# Designing a minibinder for a PTS EIIB domain

The target is the PTS EIIB type-3 domain-containing protein of Marinithermofilum abyssi.

Target sequence: MERGNRFTAMDRPIRAAILCTMGTTSRCLAEKIQTAAGAHGIPLQISAASVAEFEEIAPELDVLLLEPQVRHHQKSFAKTAALYGLPLAVVEPRAFATMNGDRVLQQMLDLLKRDA

Starting binder: QDFEDFILDYKYFVDYLLRFFEFGLFRFDRESLKNLRKIRKEHLEQFIKFNPGSISDKEIESFKKVDKKFTEVIKKIERRL

Predicted starting complex, target first:
């Protein structure tokens, strides 16, 4: 018969990062996204990370977002992201300007669906 | 985190927000205001944590200038609600 939901209990959280200059803004945005994920029952591990940390953390990530401040790195980061099959986008401008964690979470989920 | 990174990040966010307020076509709401007040508070709390001996008077003035600009944009948003 059916084995139940053991595959659900073994599902791992989505692992995400926001690349930034490691300011207070990026930490707050990550917290807003984490809160939104919790409210929707989406298992997520998200943190702010510096551009210097990117190459070390990229193999462990499922999705990557860039703050607008670091968007000029997008092309070079896309090369590394492609090596790991890591979807990457810049945080939507309106969501960043209003610290809208729900909207950024939706952006992340859309990225994950497109690469699935 | 050193003060140079902190203040550049704070200034970038405030300038970005101002651009959206002055030229953007989207409407701010009460939830947006709540988020903006919270992130301002977080920047104030981070500023207080810096060692006074490690930041100059010019750096303190740069923080005050950015924070004043932020409070002014928050007031403008409030008036439109």
């Amino acid at each position: 018969m059916e084995r139940g939901n053991r595959f659900t209990a073994m599902d791992r959280p989505i692992r995400a990062a926001i690349l930034c200059t490691m300011g207070t803004t990026s930490r707050c945005l990550a917290e807003k996204i984490q809160t939104a994920a919790g409210a929707h029952g989406i298992p997520l591990q998200i943190s702010a990370a510096s551009v210097a940390e990117f190459e070390e953390i990229a193999p462990e990530l499922d999705v990557l977002l860039l703050e607008p401040q670091v968007r000029h790195h997008q092309k070079s980061f896309a090369k590394t992201a492609a090596l790991y099959g890591l979807p990457l986008a810049v945080v939507e401008p309106r969501a960043f300007a209003t610290m809208n964690g729900d909207r950024v979470l939706q952006q992340m989920l859309d990225l994950l669906k497109r690469d699935a | 985190q050193d003060f140079e990174d902190f203040i550049l990040d704070y200034k970038y966010f405030v300038d970005y927000l101002l651009r959206f307020f002055e030229f953007g076509l989207f409407r701010f709401d009460r939830e947006s205001l709540k988020n903006l007040r919270k992130i301002r508070k977080e920047h104030l709390e981070q500023f207080i944590k810096f060692n006074p001996g490690s930041i100059s008077d010019k750096e303190i003035e740069s923080f005050k200038k950015v924070d004043k600009k932020f409070t002014e944009v928050i007031k403008k948003i409030e008036r439109r609600l």

All structures and binding effects here are computed estimates, untested by experiment.

## Contacts around the target's Thr24 and Thr25

Candidate 1 makes the swaps Q1N + H43Y in the starting binder, the first parent. The binder's N-terminal Gln1 hydrogen-bonds to the target's Met22 backbone, while His43, in helix 2, touches Thr24 and hydrogen-bonds to Thr25. The predicted effect is strongly negative. No reliable pose emerges, though tyrosine may be too long for the histidine's site.

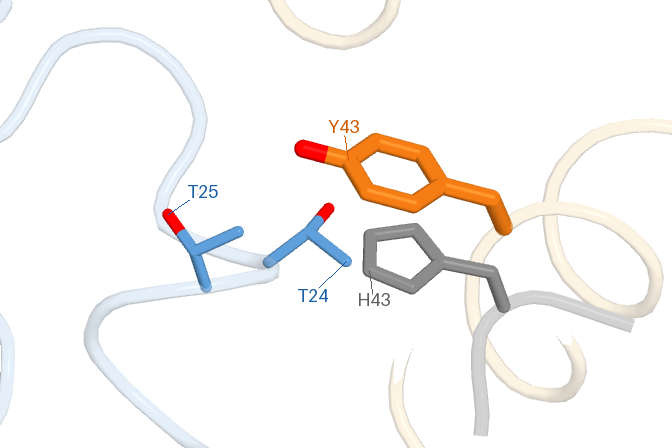
H43Y beside Thr24 and Thr25, with the old side chain gray, the new one orange and target residues blue. Each close-up shows one of several predicted models, with close polar atoms joined by dashes; the text follows the consensus of the predictions, so the two can differ.

Candidate 2 is D9A + F20V + V73L. In helix 1, Asp9 hydrogen-bonds to the target's Thr24 and Thr25 backbone and Thr25 side chain, and Phe20 lies against Pro93, Arg94 and Ala97. Val73 has no lasting contact. The swaps are predicted to weaken binding greatly. Placement becomes uncertain, plausibly because alanine cannot accept those bonds and valine covers less surface.

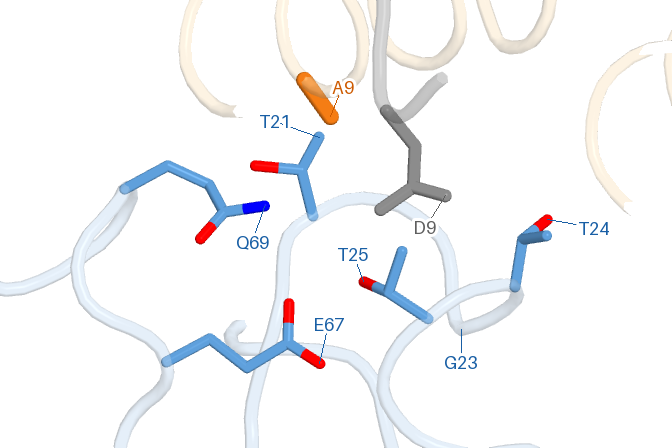
D9A near the target's Gly23, Thr24, Thr25 and Glu67.

Candidate 3 is D2K + I39V. Asp2 has no regular target partner, while Ile39, in helix 2, meets the target's Thr25, Cys28 and Met99. This design is superior by the score and becomes the parent. Valine keeps Cys28 and Met99 but leaves Thr25, and Lys2 finds no partner, so contacts do not explain the gain.

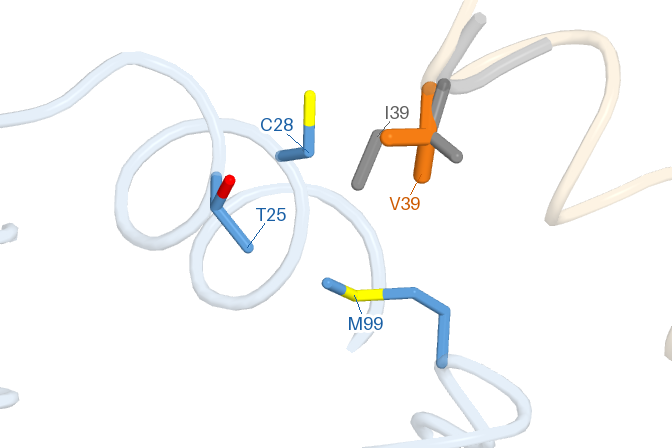
I39V with the target's Thr25, Cys28 and Met99.

## The patch from Pro93 to Met99

In candidate 4, F20P + N35A, Phe20 starts on the target's Pro93, Arg94 and Ala97. Asn35, in helix 2, hydrogen-bonds to Lys32 and the Thr98 and Met99 backbone. Predicted binding weakens sharply. The pose shifts, Pro20 loses contact, and Ala35 retains only Met99. Proline probably distorts helix 1, while alanine cannot replace the amide's bonds.

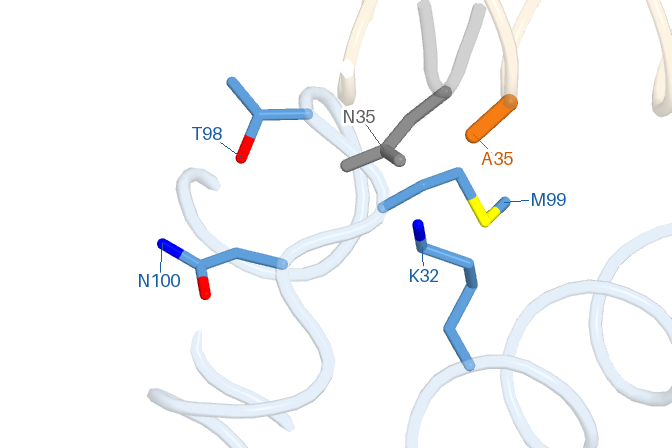
N35A near the target's Lys32, Thr98 and Met99.

Candidate 5 combines Y16D + S32D. Tyr16, in helix 1, covers the target's Pro68, Pro93, Phe96 and Ala97, and Ser32, in helix 2, touches Thr98. The result is far inferior by the score. The binder moves, and Asp32 pairs with the target's Arg94, but Asp16 merely grazes Thr25. A short, charged side chain likely suits the tyrosine's nonpolar site poorly.

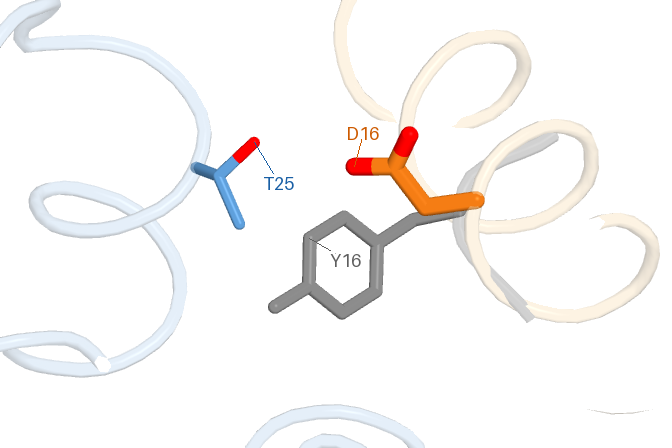
Y16D near the target's Thr25, with the old binder laid onto the new pose.

Candidate 6 is Y12F + Y16A + I74A. Tyr12, in helix 1, hydrogen-bonds to the target's Gln69 backbone, Tyr16 covers its nonpolar site, and Ile74 has no lasting contact. The predicted effect is very negative. Phe12 lies against the target's Pro68, Gln69 and Phe96, but Ala16 only brushes Ala97, suggesting that position 16 needs bulk.

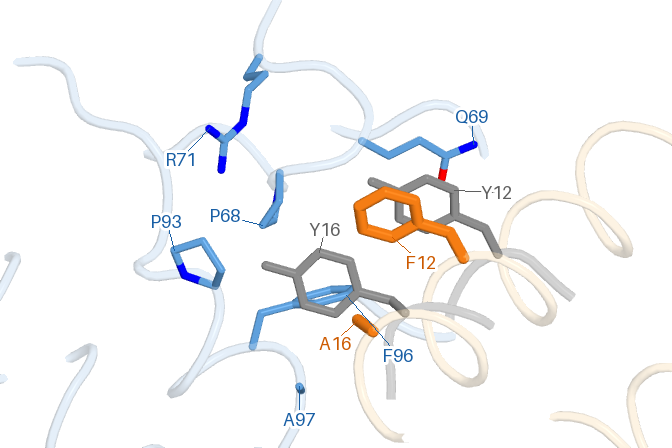
Y12F + Y16A near the target's Pro68, Gln69, Pro93, Phe96 and Ala97.

## Helix 2 and its neighbors

Candidate 7, E42T + H43T, alters adjacent helix 2 residues. Glu42 touches the target's Cys28 near the similarly charged Glu31, and His43 bonds to Thr25. The pair is predicted to weaken binding substantially. Thr42 meets the target's Thr24 and Cys28, but Thr43 scarcely reaches Thr24. The lost histidine bond and threonine's low helix propensity may both contribute.

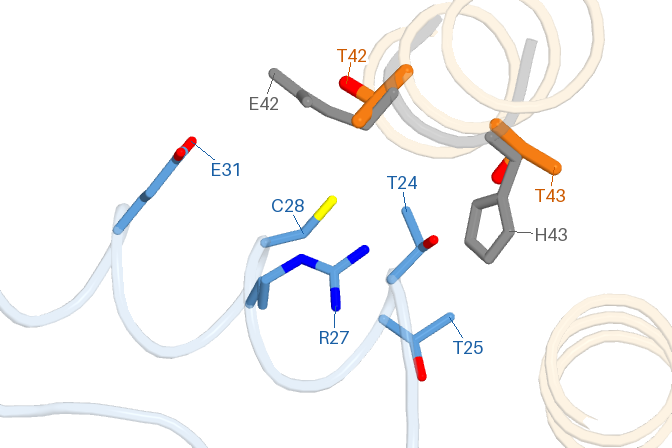
E42T + H43T beside the target's Thr24, Thr25, Arg27 and Cys28.

Candidate 8 is L17I + E42N. Leu17, in helix 1, grazes the target's Ala97, and Glu42 rests on Cys28. By the score, it is much inferior. Ile17 packs against Ala97 and Asn42 keeps Cys28, so local contacts offer little explanation. Elsewhere, the binder's Asp9 loses its hold on the target's Gly23 and Thr24, which may matter.

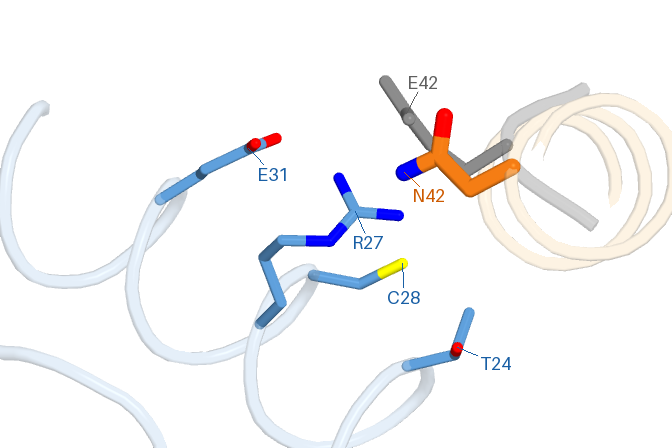
E42N near the target's Arg27, Cys28 and Glu31.

Candidate 9 brings F28T + N35W. The loop residue Phe28 touches the target's Thr98, while Asn35 bonds to Lys32, Thr98 and Met99. A large negative effect is predicted. The model finds no dependable pose. Threonine offers less packing surface, and tryptophan probably crowds a site suited to a small amide.

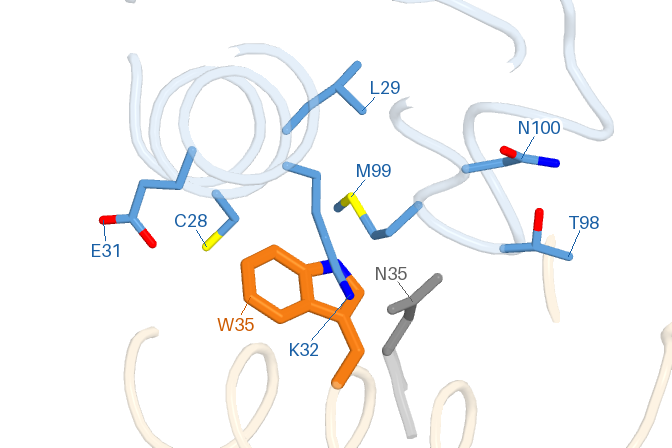
N35W among the target's Cys28, Lys32, Thr98 and Met99.

Candidate 10 is F26N + E42H + H43D. Phe26, in the loop, lies on the target's Arg94 and Thr98, Glu42 on Cys28, and His43 on Thr24 and Thr25. These swaps are predicted to weaken binding severely. With the pose unresolved, lost aromatic packing and a lost histidine bond are both possible causes.

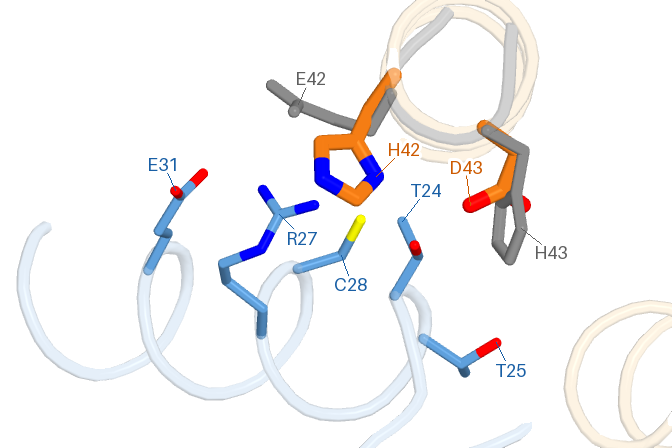
E42H + H43D near the target's Thr24, Thr25, Arg27 and Cys28, with the variant laid onto the parent's pose.

## The aromatic face of helix 1

Candidate 11 is F13I + F20I. Phe13 nestles among the target's Thr25, Phe96, Ala97 and Met99, and Phe20 spans Pro93, Arg94 and Ala97. It proves far inferior by the score. No convincing complex forms. Isoleucine is also nonpolar, so ring shape and reach seem important at one or both positions.

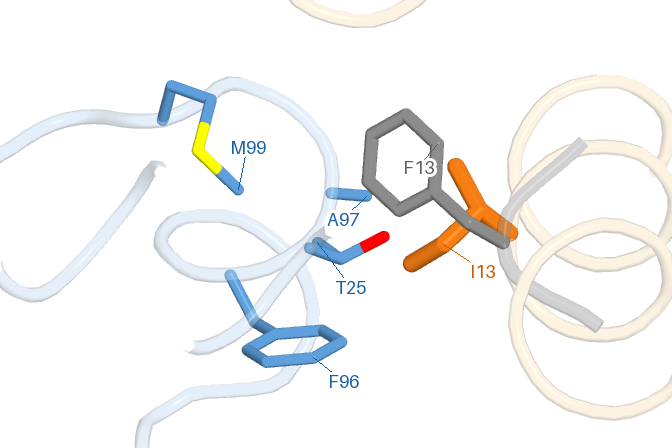
F13I among the target's Thr25, Phe96, Ala97 and Met99.

Candidate 12, Q1G + F13H, replaces the same phenylalanine and the glutamine bonded to the target's Met22. The predicted effect is negative. Gly1 loses contact, while His13 keeps the target's Thr25, Phe96 and Met99 and bonds to the Ala97 backbone. A ring apparently preserves the fit, but its polarity or the missing glutamine may carry a cost.

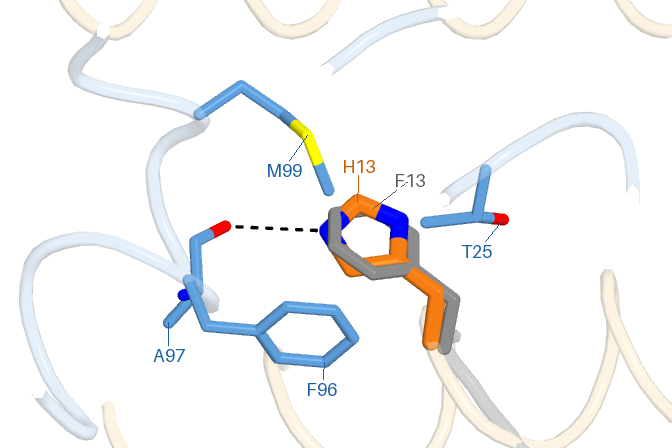
F13H among the target's Thr25, Phe96, Ala97 and Met99.

Candidate 13 is Y12F + Q46D. Tyr12 bonds to the target's Gln69 backbone, and Gln46, in helix 2, only skims Thr24 and Arg27. The combination is predicted to strengthen binding and becomes the parent. Phe12 trades its hydrogen bond for packing across the target's Pro68, Gln69 and Phe96. Asp46 bonds to Thr24 and forms a salt bridge with Arg27. Either swap could help, and Y12F now seems an unlikely cause of candidate 6's decline.

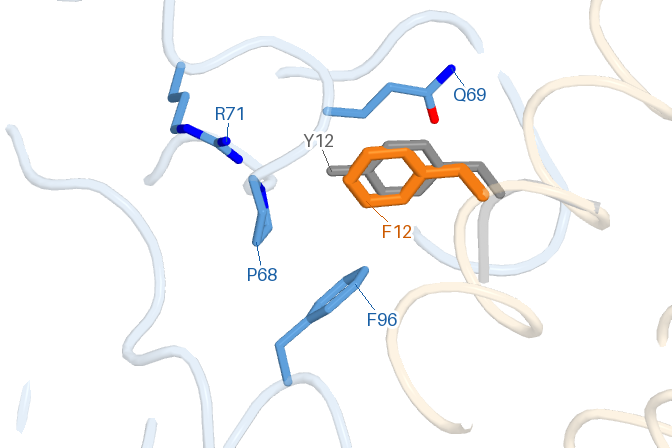
Y12F beside the target's Pro68, Gln69 and Phe96.

Candidate 14 carries D5S + Y16M. Asp5, in helix 1, grazes the target's Thr21, while Tyr16 covers Pro68, Pro93, Phe96 and Ala97. Predicted binding weakens. Ser5 still grazes Thr21, but Met16 misses both prolines, and the binder's His43 leaves Thr25. A flexible chain seems an incomplete substitute for the broad ring.

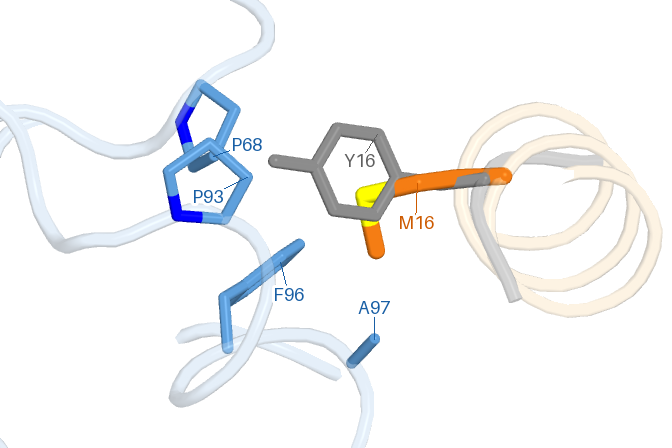
Y16M with the target's Pro68, Pro93, Phe96 and Ala97.

## Both helices and the loops

Candidate 15 is S32A + E42L. Ser32 touches the target's Thr98, and Glu42 in this parent meets Cys28 and forms a salt bridge with Arg27. The predicted effect is about neutral, so the parent stays. Ala32 and Leu42 keep the packing, while the binder's Asp9 shifts toward the target's Met22 and Gln69. The bridge appears dispensable here, perhaps because Asp46 is present and leucine avoids repulsion from the target's Glu31.

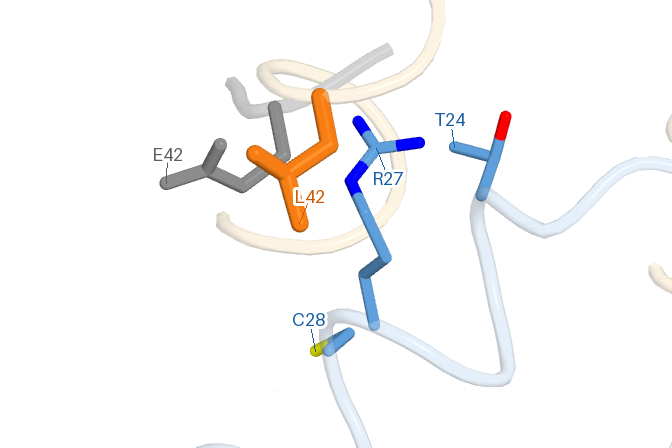
E42L near the target's Thr24, Arg27 and Cys28.

Candidate 16, Y16H + H43L, replaces the ring covering the target's Pro68 and Pro93 and the histidine bonded to Thr25. It is greatly inferior by the score. No trustworthy pose results. Histidine may be too small and polar at 16, and leucine cannot supply a side-chain hydrogen bond at 43.

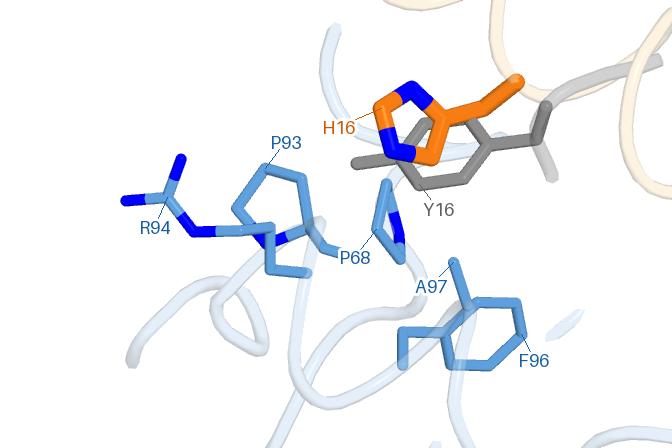
Y16H near the target's Pro68, Pro93, Phe96 and Ala97.

Candidate 17 is L25P + H43F. The loop's Leu25 brushes the target's Arg94, and His43 touches Thr24 and bonds to Thr25. The swaps are predicted to weaken binding. Pro25 loses contact. Phe43 packs against both threonines without bonding, and the binder's Asp9 also loses its Thr25 bonds, suggesting that shape alone is insufficient here.

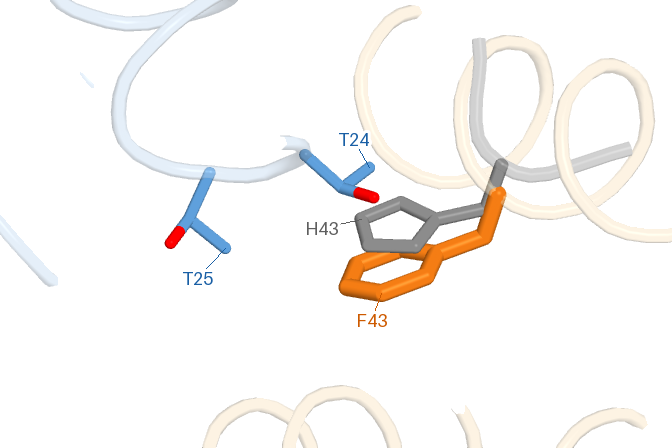
H43F beside the target's Thr24 and Thr25.

Candidate 18 changes loop residues with G24S + F28W + G53E. Phe28 touches the target's Thr98, and neither glycine has a lasting contact. The predicted effect is positive, making this the parent. Trp28 keeps Thr98, Ser24 and Glu53 find no partners, and some contacts elsewhere disappear. The contacts leave the gain unexplained, although a larger ring or stiffer loops might help.

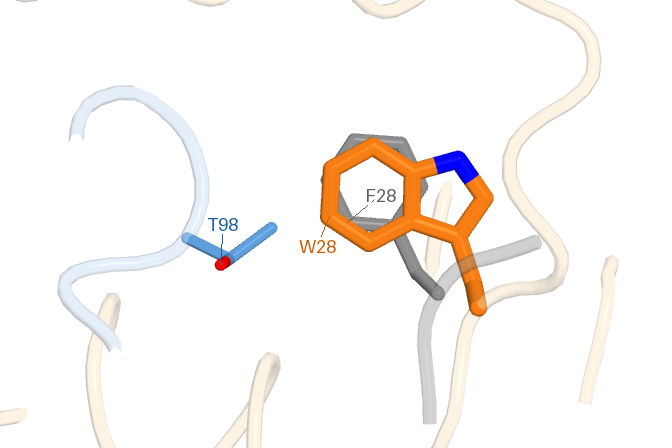
F28W against the target's Thr98.

Candidate 19 is D5M + P52K. Neither Asp5 nor the loop's Pro52 steadily touches the target in this parent. The predicted effect is strongly negative. The pose becomes unreliable for reasons the contacts do not reveal. Removing the proline might loosen the binder's fold.

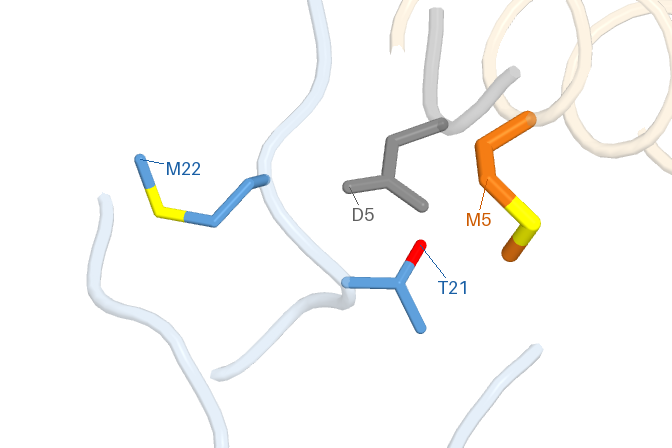
D5M near the target's Thr21 and Met22, with the variant laid onto the parent's pose.

## What the predictions favor

Candidate 18 is the best design, carrying D2K + Y12F + G24S + F28W + I39V + Q46D + G53E. It is far superior to the start by the score, with a confidently modeled interface.

Final binder: QKFEDFILDYKFFVDYLLRFFEFSLFRWDRESLKNLRKVRKEHLEDFIKFNPESISDKEIESFKKVDKKFTEVIKKIERRL

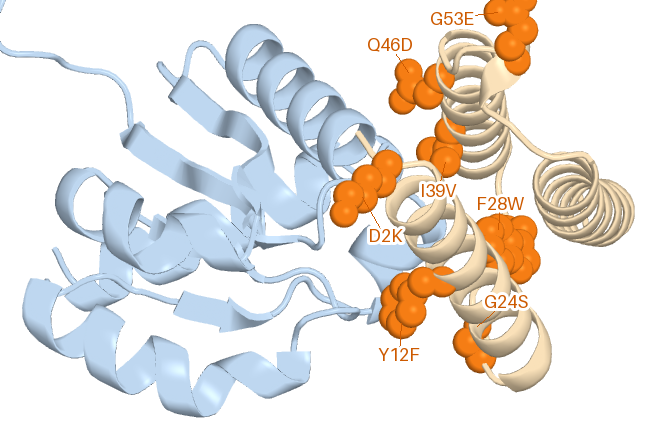
The final complex, with the target pale blue, the binder pale orange and side chains that differ from the start as orange spheres.

Because the swaps came in groups, individual preferences remain inferences. The predictions favor aromatic rings at binder positions 12, 13, 16 and 20, covering the target's Pro68 and its surface from Pro93 to Met99. Phe26 and Trp28 extend this cover over the target's Thr98, and the compact, nonpolar Val39 meets Met99.

Polar groups are favored alongside this packing. The binder's Asp9 and His43 bond around the target's Thr24 and Thr25, Asn35 bonds to Lys32 and the Thr98 and Met99 backbone, and Asp46 pairs with Arg27. Positions 32 and 42 tolerate alanine and leucine together, at least with Asp46 present.

The changes to avoid are shrinking or charging the aromatic face, placing proline in helix 1, and replacing Asp9, Asn35 or His43 with side chains that cannot reproduce their hydrogen bonds.